A phenylalanine on a surface loop, near a helix rich in charged side chains, marks this site on an NAD(P)H-dependent oxidoreductase from Alloscardovia. The binder is a helical minibinder of 90 residues. All structures and binding effects described here come from computation, and none has been measured in a laboratory.

Target sequence: MTKILMVVGSQRRNGFNDQLAHTIAQRIGDRAEVSFLDYSELPLINQDIEFPTPDSVSALRKAFSDADGVWFVTPVYNGSFSPQAKNIIDWVSRAPELGGDRTSALSFGTKATFSSASGHHESGQAMLSNLAGVAEFTGMDVLKDNMFHHELTSEWATNEVVLSEEELTALDEQIVAFLNKIA

Starting binder: SERIELLKEMIEIVTDELGALAKKKFRAAFAIEDIEEEAKKKGEELDEESEKEIEELAEEIEVVSEEIAELDAQLTELEAELSEAEAEEN

Here is the predicted structure of the unmutated complex.
């Protein structure tokens, strides 16, 4: 069974990007096994603590190694992706063994795609493009076509993410493209 | 050009293979650590079946490491050829 790892770039419970990520998982349905990354114990990247490898870093690497594809869903903070998303990428870009080459990092060759919910569509699309570029730099094999962004409007009052039928169709295009990429 | 596009496609294929091998190597190493930690937590020595499993995983790591080294060398060569091809077209 194809395995997709969801990485939600915010730890806020039932936040907008958490809701978007669960919508993605629901629409994928039984076409893949979707799991959500738990990074609650992951420290900020720090070269002084890389070795011996912290348990939370080993768990992060295990989650990436078990996945056929990784789907990042992150808010836009100050025109950019979240510090949580960056920290995860930074850790998986490090070689798991002292003196290892970049090709030994779990980011290298990992197939990934990205989505976001935020208050401005244009800045959200710019953030997704930048995040895909950062991931590519670490060696990830990214799907840039159809990266879905949801512009938050009434959700600020309701705290409930609702996608239109047009948006669900666009999201379904990213899902199909990603499933094809990781098959 | 056709040569540049072919080189890019070959680099993509080798990159994907290296990624898969890195995951395979990491999972084998993780499995060995898991077996050893489980025995330590129970205060038990490794039984014969566990020792055989660790030996098989260690052998897998050696084989995959050799494959990674071969593909790393191939990737380096392809990247150099691509750089040369791109310079010739400018």

Every mutation is in the binder. Each design is built on and compared with the reference, the best design up to that point.

Problem. What does Ala29Lys, in the first helix, do to the starting binder?

Solution. Computed binding goes up. Alanine has no steady contact with the target, whereas lysine lies against target loop residue Glu97 and forms a salt bridge with it. Its length and positive charge probably account for the gain. This design becomes the reference.

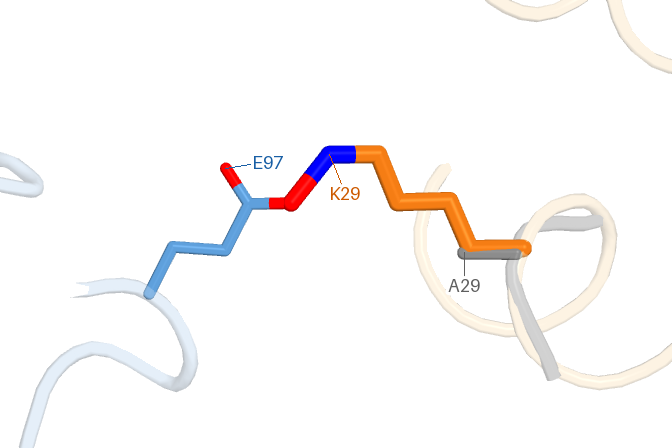
Ala29Lys beside target Glu97, with the old side chain gray, the new one orange and target residues blue. Each close-up shows one of several predicted models, with close polar atoms joined by dashes; only those that persist from model to model count as bonds in the text.

Problem. How does the charge reversal Arg27Glu, in the first helix, fare?

Solution. The modelled interface deteriorates. Arginine hydrogen-bonds to the backbone of target Ser65. Glutamate also bonds to that serine and gains a salt bridge with target Lys62, but it brings a negative charge close to target Asp66. Repulsion may outweigh the new pairing. Arg27 stays.

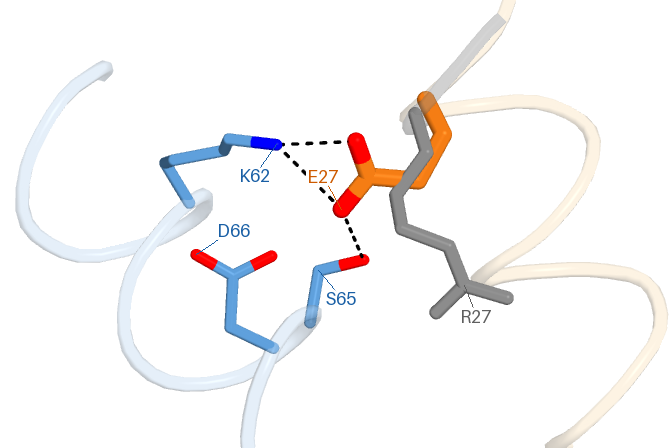
Arg27Glu with target Lys62, Ser65 and Asp66.

Problem. What follows from combining Leu18Gln, Phe26Leu and Leu75Pro?

Solution. Computed binding goes down sharply, and no reliable bound arrangement emerges. In the reference, Leu18 rests on target Phe108, Phe26 lies against target Arg61, Lys62, Pro96 and Leu106, and Leu75 only grazes the target. Weaker nonpolar packing or a proline disrupting the second helix could be responsible, but the effects cannot be separated. None is kept.

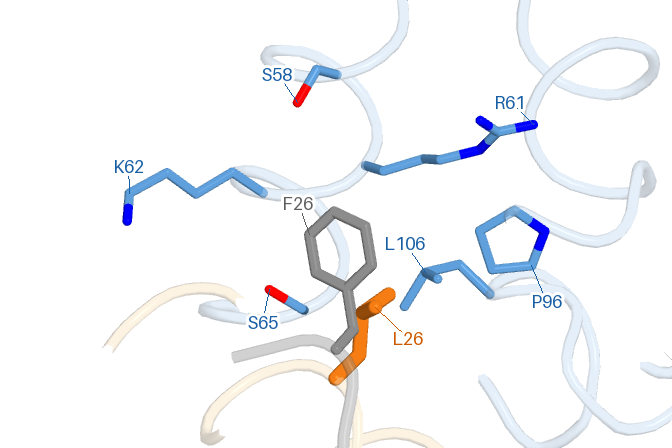
Phe26Leu with target Arg61, Lys62, Pro96 and Leu106.

Problem. What about Lys23Ser, Arg27Asp and Leu75Gln together?

Solution. The set is predicted to destabilize the complex severely, leaving the binder's placement uncertain. In the reference, Lys23 and Arg27 hydrogen-bond to the target backbone at Ala67 and Ser65, respectively. Shorter side chains may not reach, though the polar replacement for Leu75 could also matter. The reference stands.

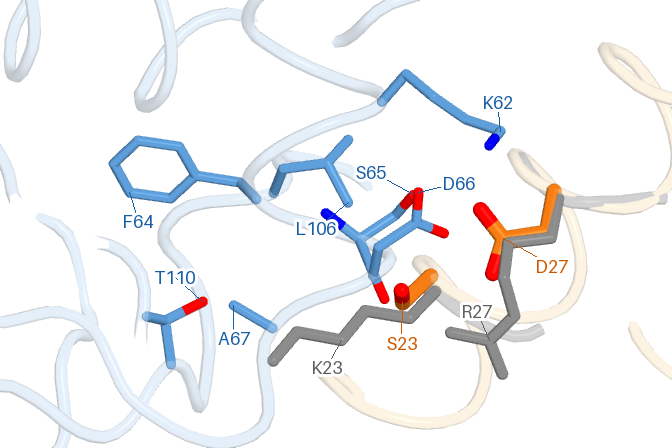
Lys23Ser and Arg27Asp, laid onto the earlier design's pose, near target Ser65, Asp66 and Ala67.

Problem. What happens when Gly19Trp puts a large ring on the first helix?

Solution. The modelled interface improves. Glycine only brushes target Phe108 and Gly109. Tryptophan spreads across target Asp68, Gly109, Thr110 and Lys111 and hydrogen-bonds to Thr110. The added surface and polar bond plausibly outweigh a lost contact between binder Ala22 and target Ser104. Trp19 joins the reference.

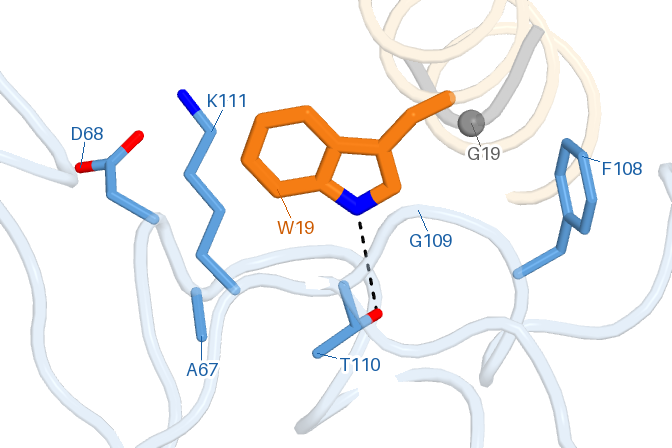
Gly19Trp with target Asp68, Gly109, Thr110 and Lys111.

Problem. How does Ala22Gln, one helical turn along, affect the complex?

Solution. It is predicted to stabilize the complex. Alanine hardly reaches target Thr103, while glutamine hydrogen-bonds to both its backbone and its side chain and nestles against it and target Ser104. An amide seems well matched to this polar patch. Binder Phe26 also gains contact with target Ser65, while binder Asp72 stops packing against Thr103. Gln22 is carried forward.

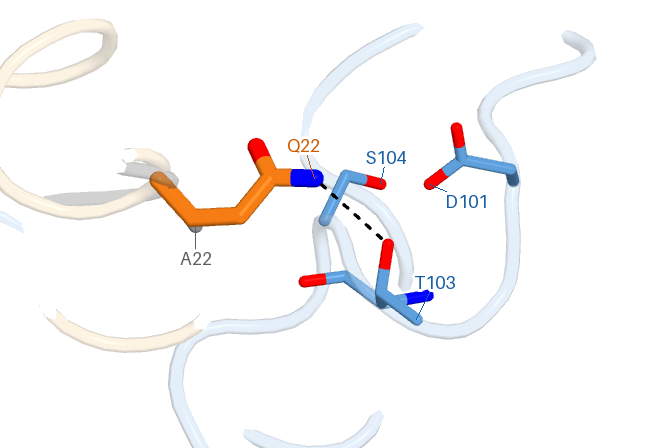
Ala22Gln with target Thr103 and Ser104.

Problem. What is the effect of Glu79Ile, in the second helix?

Solution. Computed binding goes down. Glutamate forms a salt bridge with target Arg102, and isoleucine finds no lasting partner, although a bridge appears between binder Asp16 and target Lys111. A branched, nonpolar side chain may be ill suited to this position on the helix. Glu79 stays.

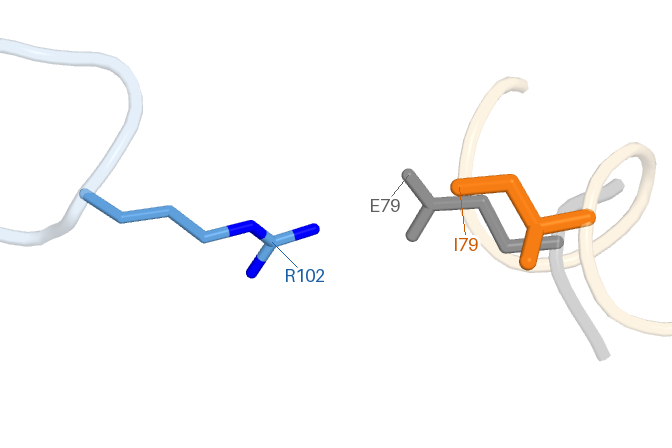
Glu79Ile near target Arg102.

Problem. How do Gln22Ser, Lys29His and Phe30Gly fare as a group?

Solution. The modelled interface deteriorates greatly. Serine keeps only the backbone hydrogen bond to target Thr103. Histidine replaces the salt bridge to target Glu97 with a hydrogen bond. Glycine gives up the phenylalanine's packing against target Ser58 and Lys62 and may loosen the helix. Any of these could contribute, and all are discarded.

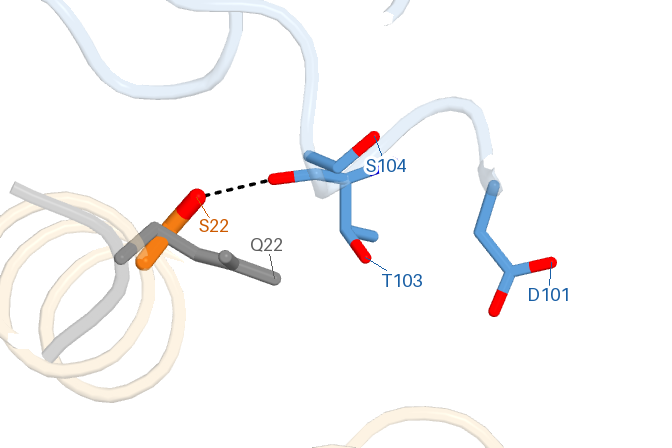
Gln22Ser with target Thr103 and Ser104.

Problem. What does Ser83Ala, in the second helix, change?

Solution. Computed binding is essentially level. Neither serine nor alanine makes steady contact with the target, which probably explains the indifference. The reference keeps Ser83.

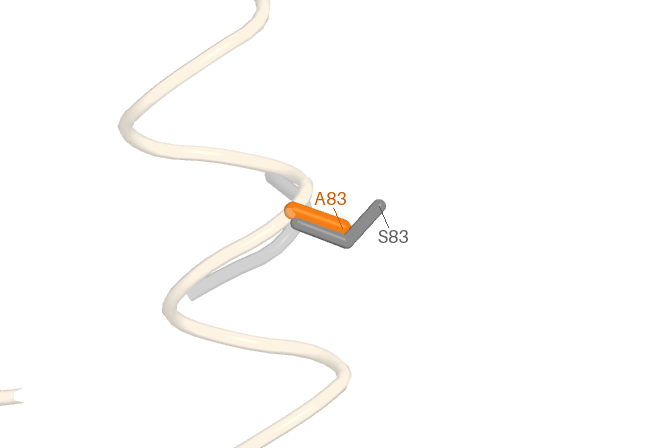
Ser83Ala, with no target residue close enough to be drawn.

Problem. What is the result of Trp19Asn, Glu37Lys and Asp72Ala together?

Solution. They are predicted to stabilize the complex. Asparagine covers less surface than tryptophan but keeps contact with target Gly109 and a hydrogen bond to Thr110, adding another to the Phe108 backbone. Lys37 forms a salt bridge with target Asp55, where glutamate had no partner. Ala72 removes a negative charge near target Asp101. Each is chemically plausible, but none can be credited alone. All three enter the reference.

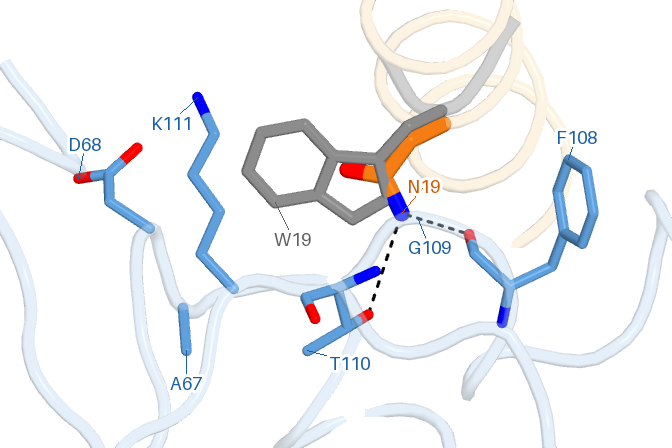
Trp19Asn with target Phe108, Gly109 and Thr110.

Problem. How does Phe26His, an exchange of rings in the first helix, turn out?

Solution. Computed binding goes down. Histidine touches target Arg61 and Ser65 but loses phenylalanine's contacts with Lys62, Pro96 and Leu106. Binder Gln22 also loses a hydrogen bond to target Thr103. The smaller, more polar ring probably fits this nonpolar patch less well. Phe26 remains.

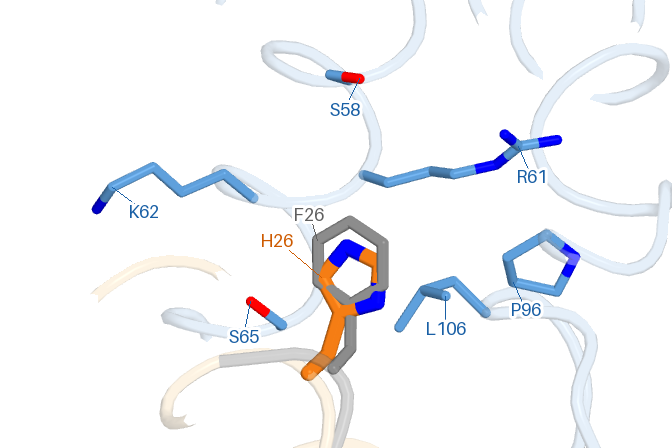
Phe26His with target Arg61, Lys62, Ser65, Pro96 and Leu106.

Problem. What does Glu79Gln do?

Solution. The modelled interface is about as good as before. The salt bridge to target Arg102 disappears, and binder Gln22 loses some contact with target Thr103, while binder Leu18 and Lys23 gain contacts. The bridge thus appears dispensable, so its loss alone does not explain the isoleucine result. Polarity or these shifts elsewhere may make the difference. The reference keeps Glu79.

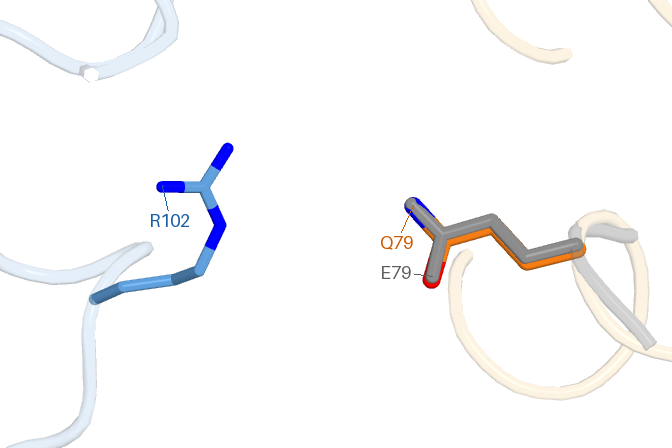
Glu79Gln near target Arg102.

Problem. What is the outcome of Asn19Pro?

Solution. Computed binding goes down steeply. Proline sits against target Phe108 and Gly109 but makes neither of asparagine's hydrogen bonds, and binder Leu75 loses its contact with Phe108. Proline also lacks the backbone NH that a helix needs, so distortion may add to the cost. Asn19 is retained.

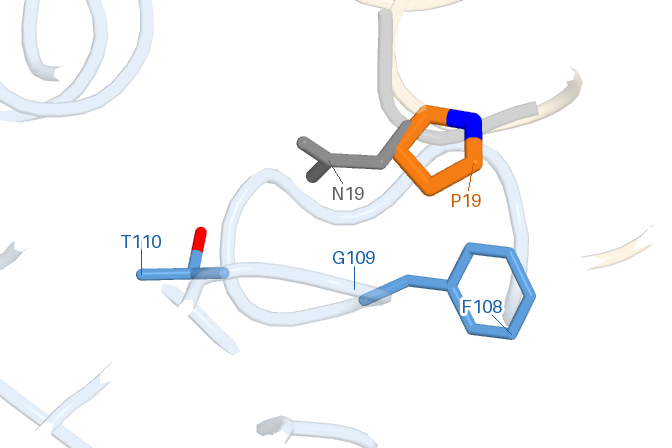
Asn19Pro with target Phe108, Gly109 and Thr110.

Problem. How does Lys29Ile compare with the reference?

Solution. It is predicted to destabilize the complex. Isoleucine scarcely reaches target Glu97 and cannot form lysine's salt bridge, and binder Arg27 stops packing against target Ser65. Together with the alanine comparison, this suggests that the position benefits from a long, positive side chain. Lys29 stays.

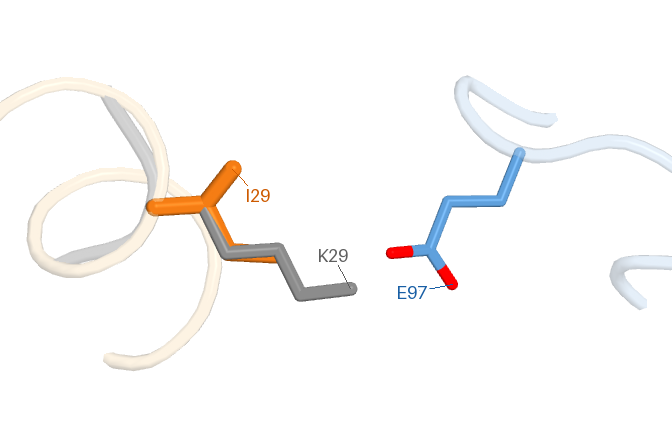
Lys29Ile beside target Glu97.

Problem. What happens with the aromatic mutation Asn19Tyr?

Solution. The modelled interface deteriorates markedly. Tyrosine lies against target Gly109 and Thr110 without asparagine's hydrogen bonds to the Phe108 backbone and Thr110. Bulk alone is an unlikely cause, since tryptophan improved on glycine here. Both tryptophan and asparagine bond to the loop, so tyrosine may be covering polar groups without satisfying them. The reference is unchanged.

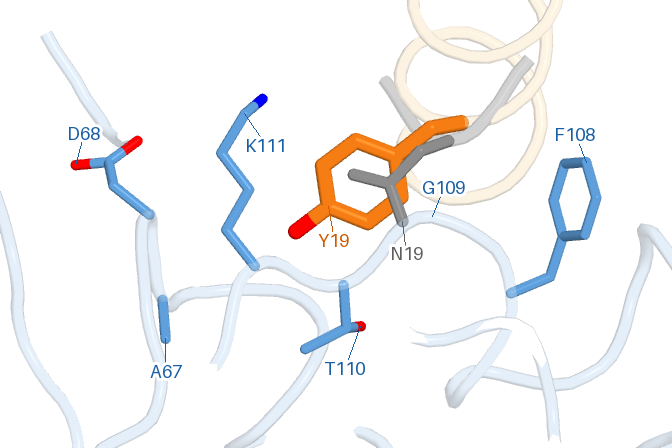
Asn19Tyr with target Phe108, Gly109 and Thr110.

Problem. What does the conservative mutation Lys23Arg, in the first helix, do?

Solution. Computed binding barely moves. Arginine preserves lysine's packing against target Ser65 and its bond to the Ala67 backbone, and adds a bond to the Ser65 backbone and a salt bridge with Asp68. Meanwhile, binder Asn19 loses its hydrogen bond to target Thr110, perhaps cancelling the gains. Lys23 is kept.

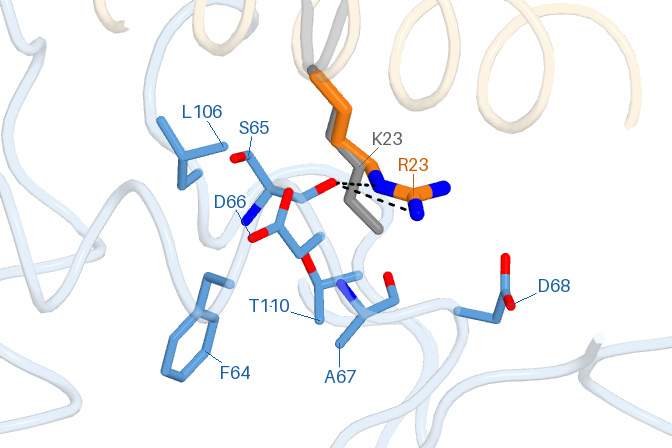
Lys23Arg with target Ser65, Ala67, Asp68 and Thr110.

Problem. How does the complex respond to Gln22Leu?

Solution. The modelled interface deteriorates. Leucine still touches target Ser104 but cannot make glutamine's hydrogen bonds to Thr103. Binder Phe26, Arg27 and Lys29 each lose some packing as well. Glutamine's polar tip seems to offer something that similar bulk cannot, and it stays.

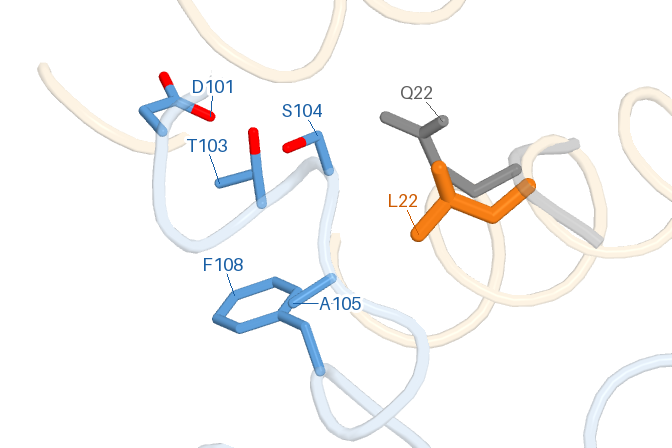
Gln22Leu with target Thr103 and Ser104.

Problem. What is the effect of Phe26Arg?

Solution. It is predicted to destabilize the complex strongly. Arginine keeps contact with target Leu106 and bonds to the Ser104 backbone, but abandons Arg61, Lys62 and Pro96. Binder Asn19 also loses its hydrogen bonds to the target loop. As with histidine, a polar replacement seems unable to reproduce the phenyl ring's fit. The reference stands.

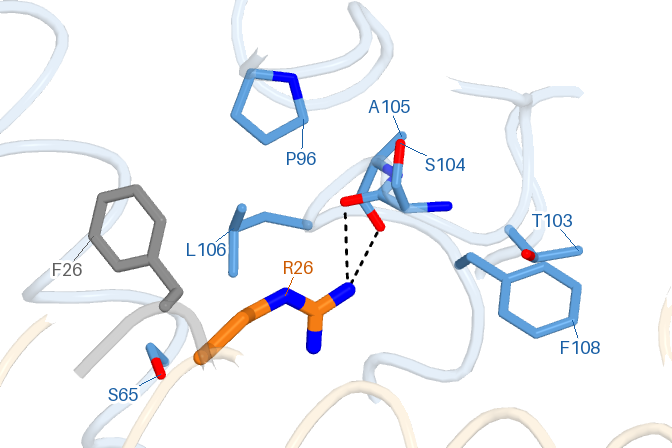
Phe26Arg with target Pro96, Ser104 and Leu106.

The best design overall carries Gly19Asn, Ala22Gln, Ala29Lys, Glu37Lys and Asp72Ala. Its computed binding is far above that of the starting binder, and its interface is predicted with confidence.

Final binder: SERIELLKEMIEIVTDELNALQKKKFRAKFAIEDIEKEAKKKGEELDEESEKEIEELAEEIEVVSEEIAELAAQLTELEAELSEAEAEEN

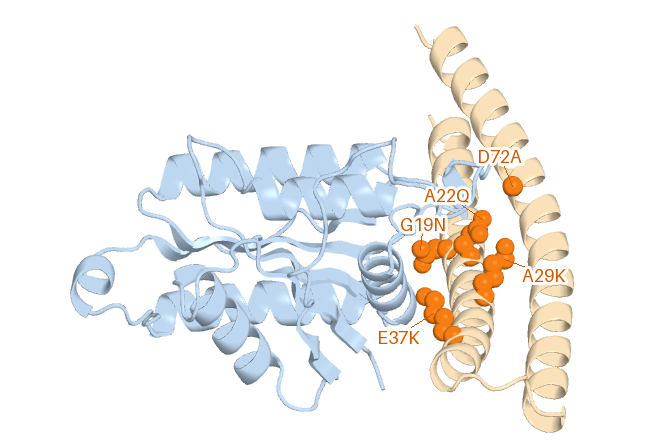
The whole final complex, with the target pale blue, the binder pale orange and side chains that differ from the start as orange spheres.

The predictions favor a binder whose first helix carries most of the interface. Position 26 prefers phenylalanine against target Arg61, Lys62, Pro96 and Leu106. Position 22 suits glutamine, bonding to target Thr103, and position 19 suits a side chain that hydrogen-bonds to the target loop from Phe108 to Thr110, such as asparagine or tryptophan. Long, positive side chains fit at 29, facing target Glu97, and at 23 and 27, by the target backbone at Ala67 and Ser65.

The evidence is less direct for binder Leu18 and Leu75 against target Phe108, Phe30 against target Ser58 and Lys62, Lys37 opposite target Asp55, and a neutral residue at 72, because these positions were changed only in combinations. The predictions argue against proline or tyrosine at binder position 19, leucine at 22, histidine or arginine at 26, glutamate at 27, and isoleucine at 29 or 79.